User: Which surface of the Pseudomonas DUF2513 domain-containing protein does this 83-residue minibinder cover?

Target: MFRDLKLVKRVLIWLEENSPLSGVRRDELREGLLVTVSDSASFDYQLDLLTGGGFVRREPSLAGSDCFKLTWSGHDLLDRLNKES

Starting binder: DEEEEEDDEGDTEEERRFKRRGRRMVRRQRRAMQRPLLGLWRAVKAFEENGGDPALAEALKEKLKQIFEYLSDELDALDALLQ

Backbone model:
């Protein structure tokens, strides 16, 4: 698995534009980005990299699945990616 | 008049305002395109779940992904011009 900066950018854009304060579930994000079955592993990998890097925060829930939300540094990363395009 | 101010940075304040408005419009267009594409994606999924041809469903999903990627790429290019 490799970093995919295009997919990373799309994840960050989606979270900035669409994420509620409580965050979004992984499945909601995957569906919102129209991730196909063949791309699902790469999507999961990018989200895990973003989380490990502190650009996205994973928040466990007693009710079920983790929720993901954009951090301050995640916003900064998106700003840099927009300038570099 | 001779304020010819922008030499230092290249952008006038008017240009900066225009670019900020433009970037907001790009964000609005990204949101506006996502919902219809997701709606059609869900319709294709329902078609398949109700006994629709799996090969057709896969082809439609792949095309929807391609459309999403194409439009996202074009909006990225537009946003870059507005930086």
């Amino acid at each position: 698995m490799f970093r995919d900066l295009k997919l990373v950018k799309r994840v960050l854009i989606w979270l900035e534009e669409n994420s509620p304060l409580s965050g979004v579930r992984r499945d909601e994000l995957r569906e919102g980005l129209l991730v196909t079955v063949s791309d699902s592993a790469s999507f999961d990998y990018q989200l895990d990299l973003l989380t490990g890097g502190g650009f996205v925060r994973r928040e466990p829930s007693l009710a079920g699945s983790d929720c993901f939300k954009l951090t301050w540094s995640g916003h900064d990363l998106l700003d840099r990616l927009n300038k570099e395009s | 008049d001779e304020e010819e101010e922008e030499d230092d940075e290249g952008d006038t304040e008017e240009e900066r305002r225009f670019k900020r408005r433009g970037r907001r419009m790009v964000r609005r267009q990204r949101r506006a395109m996502q919902r219809p594409l997701l709606g059609l994606w869900r319709a294709v999924k329902a078609f398949e779940e109700n006994g629709g041809d799996p090969a057709l469903a896969e082809a439609l999903k792949e095309k929807l992904k391609q459309i999403f990627e194409y439009l996202s790429d074009e909006l990225d290019a537009l946003d870059a011009l507005l930086q």

Model: It covers a helical face bearing the target's Lys6, Lys9, Arg10, Ile13 and Glu17, plus a partly hydrophobic stretch from Glu31 to Thr36 that runs from helix into loop. All structures and binding effects here are computed predictions, not measurements.

User: The first round edits the binder with Arg27Tyr and Ala80Leu. Is that beneficial, detrimental or neutral?

Model: Strongly detrimental, by prediction. Arg27, on the binder's first helix, lies against target Glu17, while Ala80, on the second, grazes target Ser85. The variant cannot be placed reliably. Losing a positive charge beside glutamate may hurt, but either edit could be responsible.

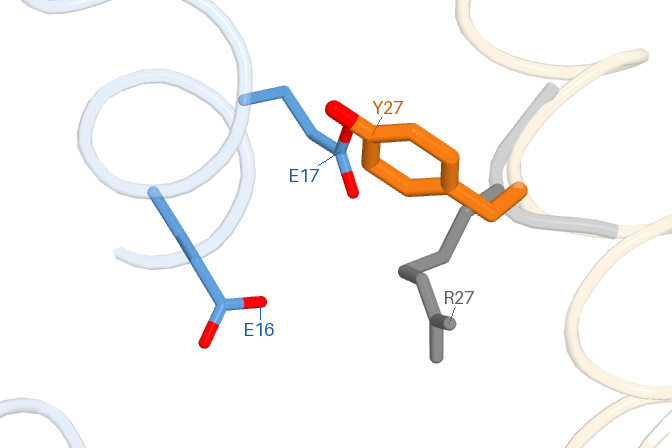
Arg27Tyr is overlaid on the earlier pose near target Glu16 and Glu17, with the old side chain gray, the new orange and target residues blue. The close-ups each come from a single predicted structure, whose polar contacts are dashed; some don't hold up in repeat predictions, and the text doesn't count them.

User: How do Arg31Pro and Asp73Pro change binding?

Model: They sharply erode predicted binding. Binder Arg31 forms a salt bridge with target Glu17, as binder Asp73 does with target Lys6 and Arg10. No dependable pose remains, plausibly because proline removes those charges and disrupts both helices.

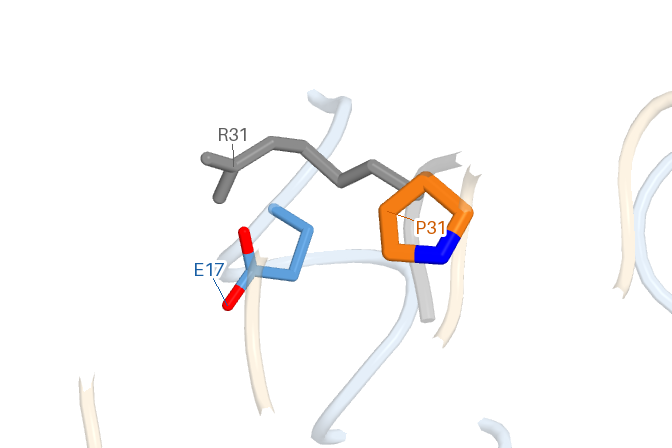
Arg31Pro is overlaid on the earlier pose beside target Glu17.

User: Is Arg31Tyr with Asp73Trp predicted to improve on the start?

Model: No, it is a large step backward, with no clear binding pose. Aromatic residues suit helices better than proline but still cannot make those salt bridges, suggesting that the lost charges matter.

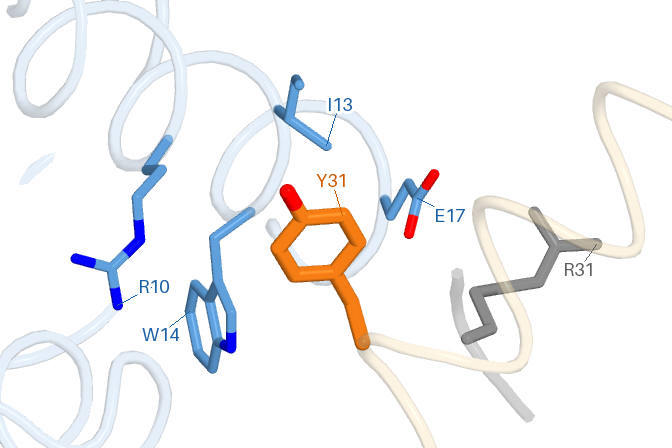
Arg31Tyr appears with target Arg10, Ile13, Trp14 and Glu17.

User: How would you label Pro36Ala with Glu69Asp?

Model: Beneficial in the prediction, giving the best design so far. Binder Glu69 only rests against target Arg10, whereas Asp69 adds a salt bridge and a backbone hydrogen bond. The shorter side chain may position its charge better. Binder Leu38 and Phe68 also gain packing on target Gly32 and Leu34, respectively. Binder position 36 has no steady contact either way, though removing proline could stabilize its helix.

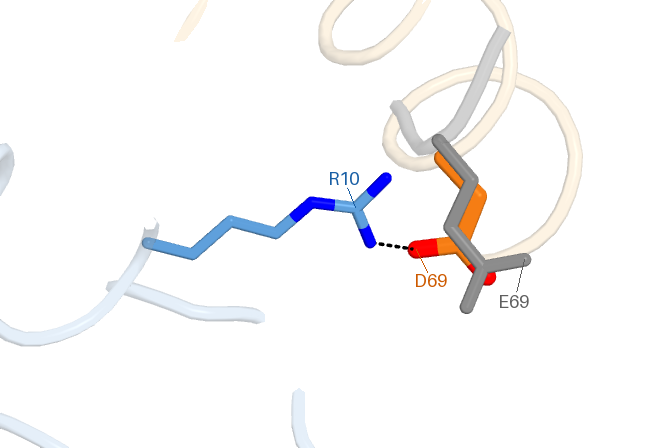
Glu69Asp is shown beside target Arg10.

User: What do Arg27Gln, Lys65Met and Asp69His do to that design?

Model: They greatly weaken modelled binding and leave the pose uncertain. In the best design so far, binder Arg27 and Asp69 pair with target Glu17 and Arg10, and binder Lys65 lies against target Leu34 and Thr36. Losing the charge pairs is a likely cause.

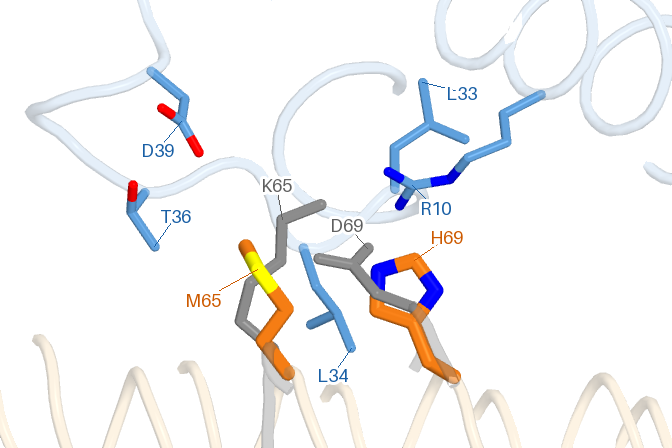
Lys65Met and Asp69His appear with target Arg10, Leu33, Leu34, Thr36 and Asp39.

User: Is Lys45Ser with Ser72His an improvement?

Model: Yes, a predicted improvement, and both edits carry forward. Binder His72 packs against target Arg10 as serine did, perhaps offering a broader surface with its ring. Binder Ser45 gives up a salt bridge to target Glu31, so that pair appears dispensable. Meanwhile, binder Gln34 trades a hydrogen bond to target Asn18 for packing against target Trp14.

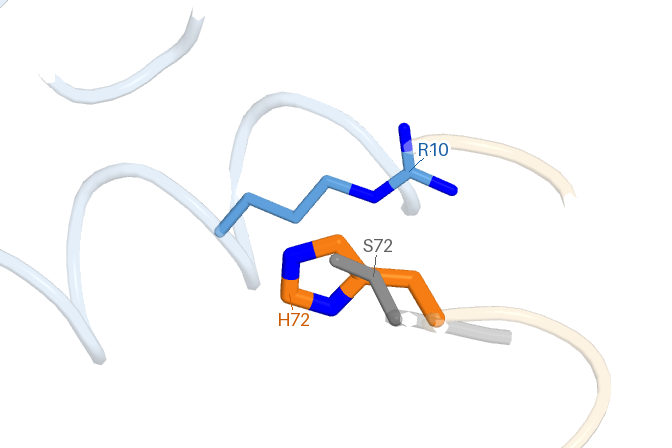
Ser72His is shown beside target Arg10.

User: Which label fits Arg27Glu with Arg31Gln?

Model: Detrimental, as computed. Both binder arginines now only brush target Glu17. Gln31 packs against it, but Glu27 brings a negative charge close to target Glu16, and that repulsion may outweigh the new contact.

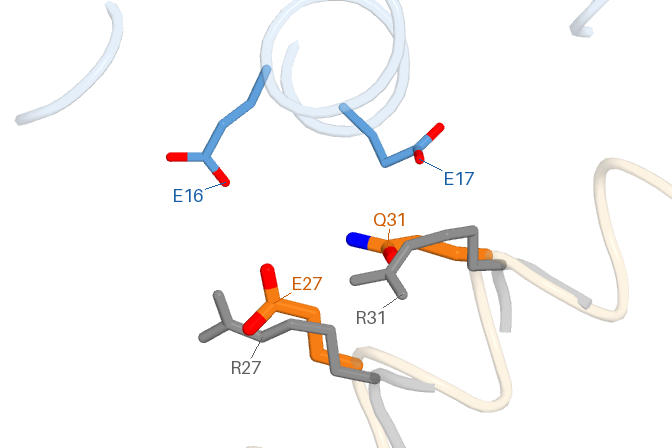
Arg31Gln and Arg27Glu appear with target Glu16 and Glu17.

User: How does binding respond to Leu38Ile and Asp73Trp?

Model: It is predicted to fall steeply, with no reliable pose. Binder Leu38 fits against target Glu31 and Gly32, where isoleucine's different branching may sit poorly. However, Trp73 again removes the salt bridges to target Lys6 and Arg10, which could be enough alone.

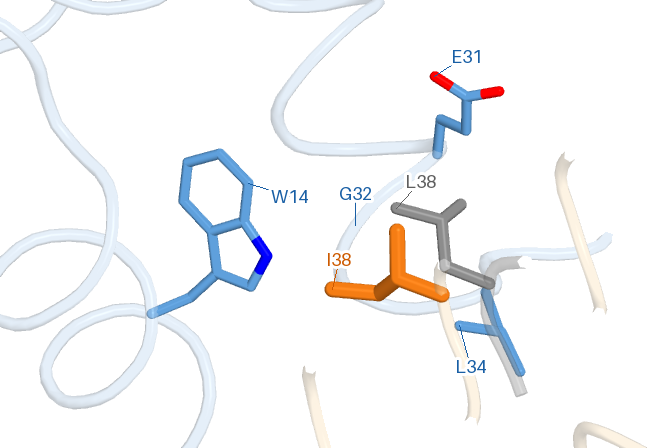
Leu38Ile appears with target Trp14, Glu31, Gly32 and Leu34.

User: Do Ala43Arg and Asp79Gln beat the best design so far?

Model: Yes, they improve the prediction and are kept. Binder Gln79 packs against target Asn82, which aspartate scarcely reached, so extra length may help. Binder position 43 has no steady contact before or after, leaving its contribution unexplained.

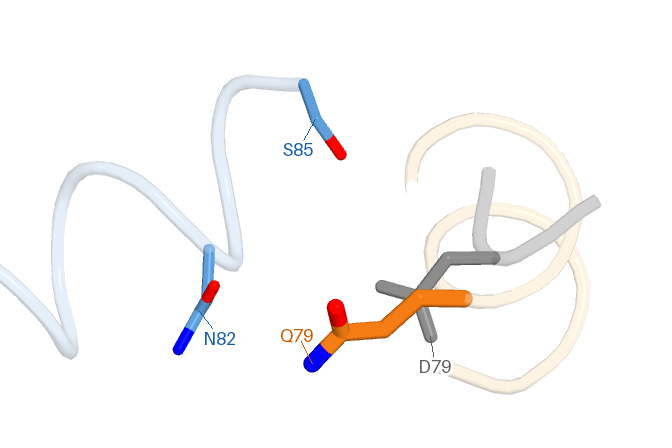
Asp79Gln is shown with target Asn82 and Ser85.

User: Are Arg31Lys, Ala80Tyr and Gln83Asn beneficial, detrimental or neutral?

Model: Beneficial by prediction, and all carry forward. Binder Tyr80 lies against target Ser85, which alanine only grazed. At the binder's tip, Asn83 turns faint contact into hydrogen bonds with the backbone of target Asn82 and Lys83. Either could help secure the target's end, although binder Gln79 loses its packing there. Binder Lys31, like arginine, hardly meets target Glu17.

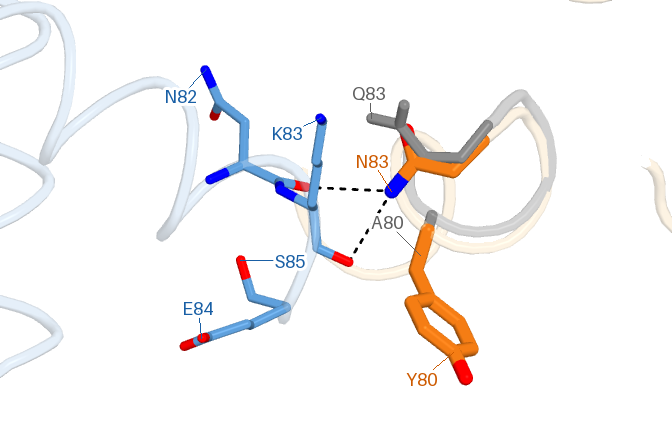
Gln83Asn and Ala80Tyr appear with target Asn82, Lys83, Glu84 and Ser85.

User: What is the effect of Arg27Asn with Leu38Met?

Model: Expected binding drops sharply. Yet binder position 27 still skims target Glu17, and Met38 lies against target Trp14, Glu31 and Gly32, as leucine does in the best design so far. The contacts do not explain this loss.

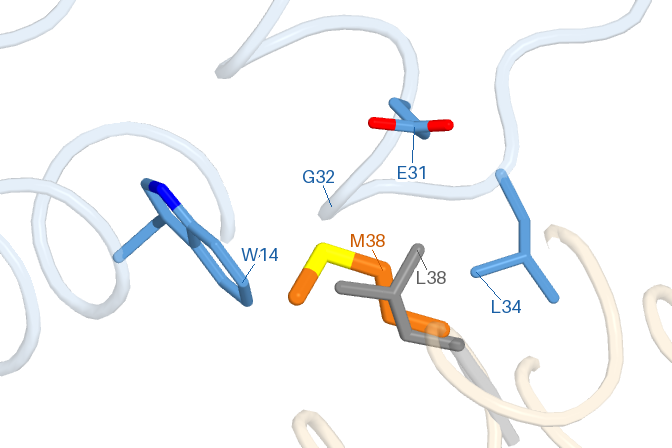
Leu38Met is shown among target Trp14, Glu31, Gly32 and Leu34.

User: Does a round with Trp41Leu, Phe68His and Gln79His bring an improvement?

Model: No, a large predicted setback, without a trustworthy pose. Binder Trp41 covers target Leu34, Val35 and Thr36, and binder Phe68 covers target Leu33 and Leu34. Smaller or more polar replacements probably cover this hydrophobic patch poorly. Binder Gln79 has only slight contact with target Asn82 to lose.

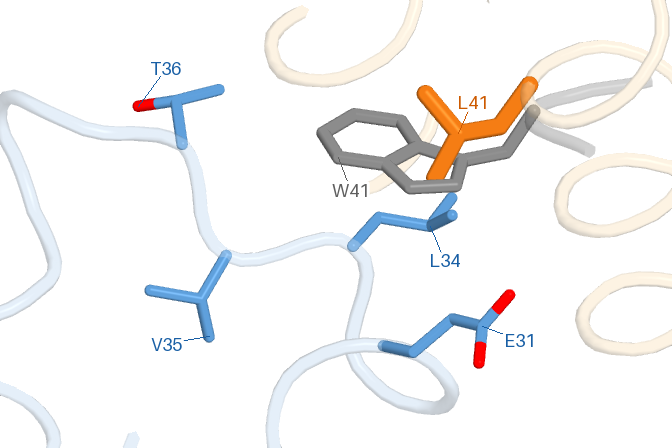
Trp41Leu appears with target Glu31, Leu34, Val35 and Thr36.

User: What label do Glu62Asp and Asp69Thr earn?

Model: Highly detrimental in the prediction, with the pose unresolved. Binder Glu62 merely brushes target Thr36, so the likelier cause is that neutral threonine cannot replace binder Asp69's salt bridge to target Arg10.

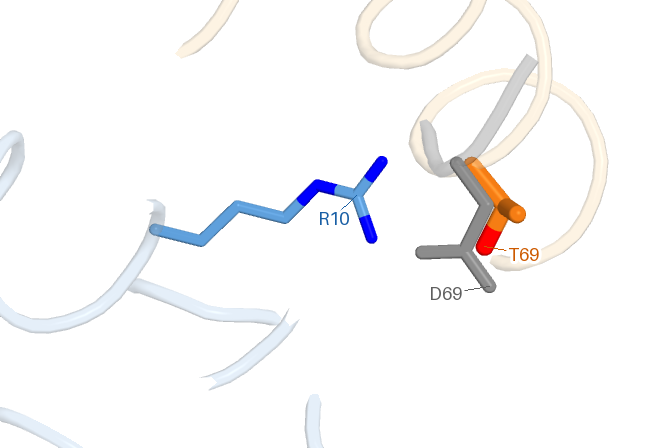
Asp69Thr is shown beside target Arg10.

User: How do Leu38Asn and Glu62Ile alter binding?

Model: They erode modelled binding. Binder Asn38 makes a hydrogen bond to the backbone of target Glu31 but loses leucine's packing, while Ile62 loses the faint contact with target Thr36. The polar bond seems a poor exchange for nonpolar coverage.

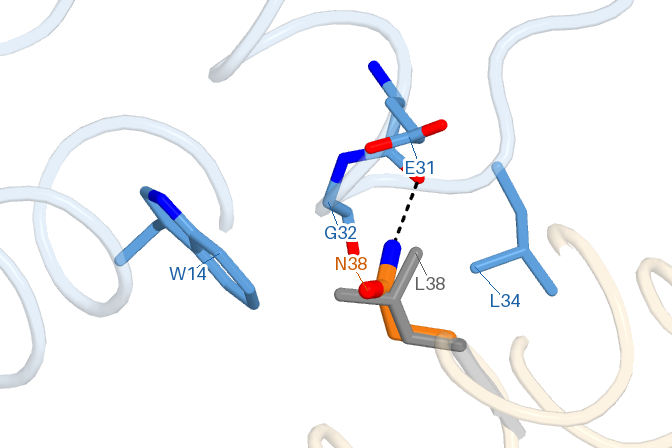
Leu38Asn appears with target Trp14, Glu31, Gly32 and Leu34.

User: Is Phe68Arg with Asp69Leu expected to do better?

Model: No, far worse, and no convincing pose emerges. A charge replaces the ring against target Leu33 and Leu34, while a hydrocarbon replaces the acid paired with target Arg10. Both look mismatched to their partners.

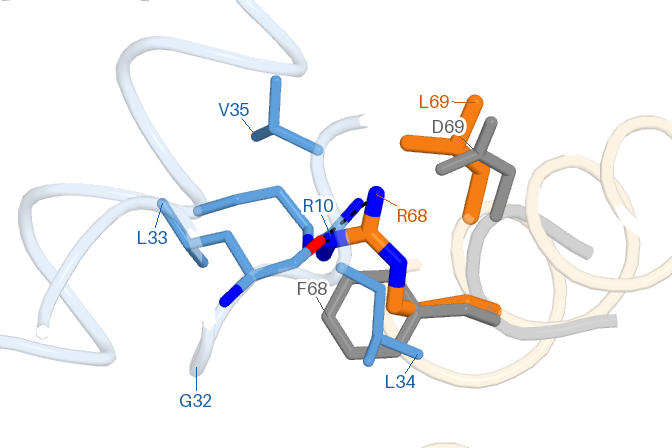
Phe68Arg and Asp69Leu appear with target Arg10, Leu33 and Leu34.

User: How would you classify Leu38Phe with Phe68Tyr?

Model: Strongly detrimental, as modelled, with no settled placement. A ring at binder position 38 may crowd leucine's spot against target Trp14, Glu31 and Gly32, and tyrosine's hydroxyl may suit target Leu33 and Leu34 poorly.

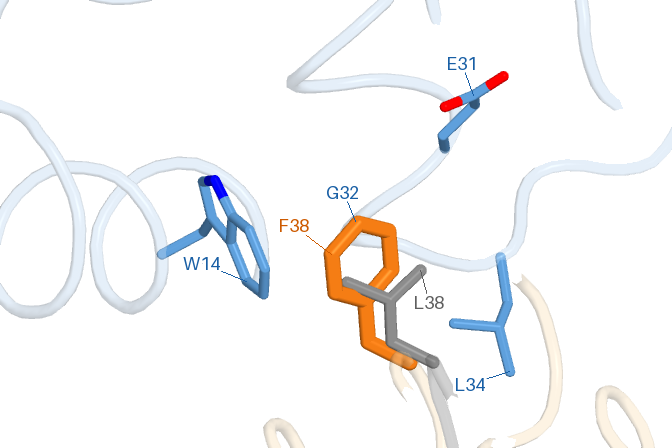
Leu38Phe is shown among target Trp14, Glu31, Gly32 and Leu34.

User: What happens to binding with Lys31Thr, Leu38Lys and Leu64Thr?

Model: It is predicted to weaken greatly, even though target Glu17 gains a hydrogen bond from binder Thr31 and a salt bridge from binder Arg27. Binder Lys38 keeps leucine's partners, and position 64 still grazes target Leu34. However, binder Trp41 and Lys65 lose packing on target Val35 and Thr36, respectively, suggesting a looser fit on the loop.

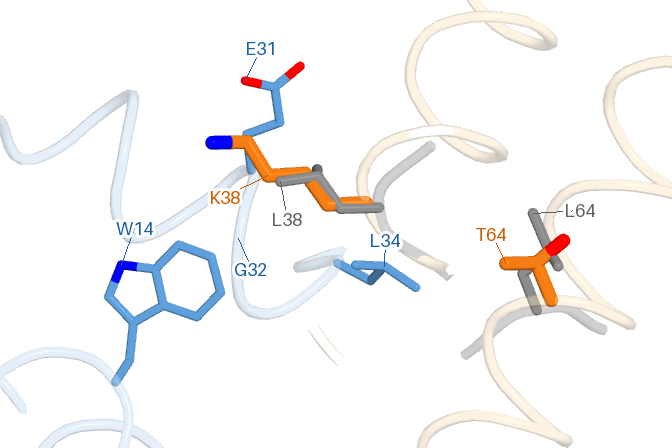
Leu38Lys and Leu64Thr appear with target Trp14, Glu31, Gly32 and Leu34.

User: Do Phe68Tyr, His72Ser and Tyr80Ala improve on the best design so far?

Model: No, the prediction takes a large step backward. Binder Tyr68 keeps target Leu33 but loses Leu34, while the restored Ser72 and Ala80 scarcely reach target Arg10 and Ser85. Binder Gln34 also loses its packing on target Trp14. These losses probably add up.

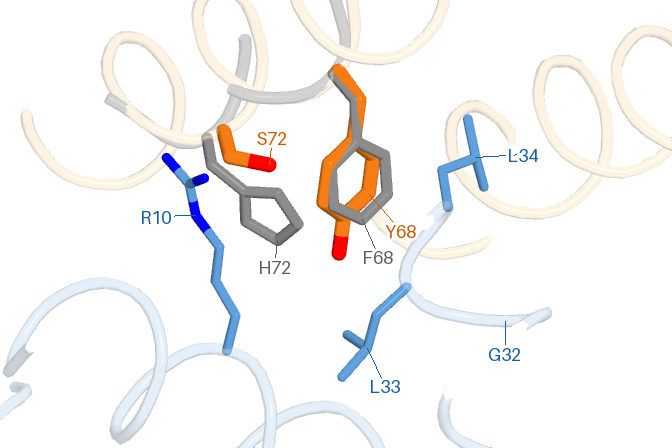
Phe68Tyr and His72Ser appear with target Arg10, Gly32, Leu33 and Leu34.

User: Is Arg42Gln with Asp69Ile beneficial, detrimental or neutral?

Model: Severely detrimental by prediction, leaving no reliable pose. The edits remove the charges behind binder Arg42's salt bridge to target Glu31 and binder Asp69's to target Arg10. Either loss could account for it.

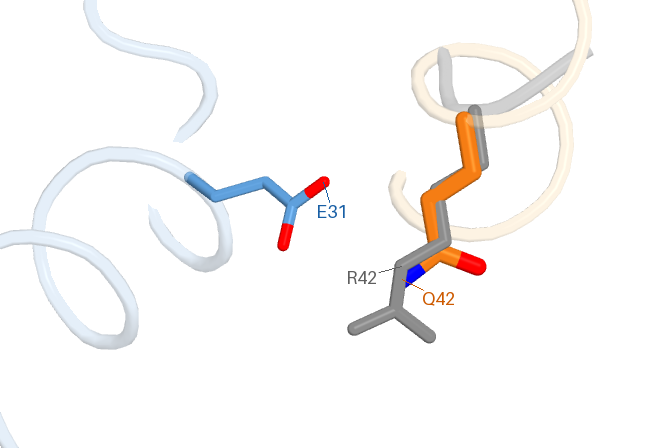
Arg42Gln is overlaid on the earlier pose beside target Glu31.

User: Which design is best overall?

Model: The one from round ten, predicted to be far better than the start. It carries Arg31Lys, Pro36Ala, Ala43Arg, Lys45Ser, Glu69Asp, Ser72His, Asp79Gln, Ala80Tyr and Gln83Asn, and its interface is modelled with confidence.

Final binder: DEEEEEDDEGDTEEERRFKRRGRRMVRRQRKAMQRALLGLWRRVSAFEENGGDPALAEALKEKLKQIFDYLHDELDALQYLLN

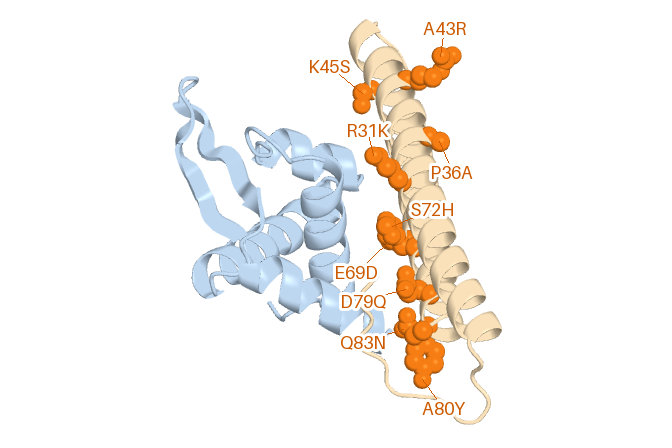
The final complex shows the target in pale blue, the binder in pale orange and side chains changed from the start as orange spheres.

User: What does this target want from a binder?

Model: The predictions favor acids facing its basic helix: binder Asp69 at target Arg10, Asp73 at target Lys6 and Arg10, and Asp76 at target Lys9. They also favor hydrophobic coverage, with binder Leu38 against target Trp14, Glu31 and Gly32, and the binder's aromatic Trp41 and Phe68 over target Leu33 through Thr36. Binder Arg42 complements target Glu31, binder His72 rests on target Arg10, and binder Tyr80 and Asn83 give the target's end packing and backbone hydrogen bonds.

Because the edits come in groups, individual roles remain inferences. Still, the predictions disfavor designs that remove the acids at binder positions 69 or 73, replace Leu38 or Phe68 even with similar residues, shrink Trp41, put an acid near target Glu16, or add prolines to the helices. Every variant replacing binder Arg27 also fares worse, so they favor keeping it despite its faint final contact.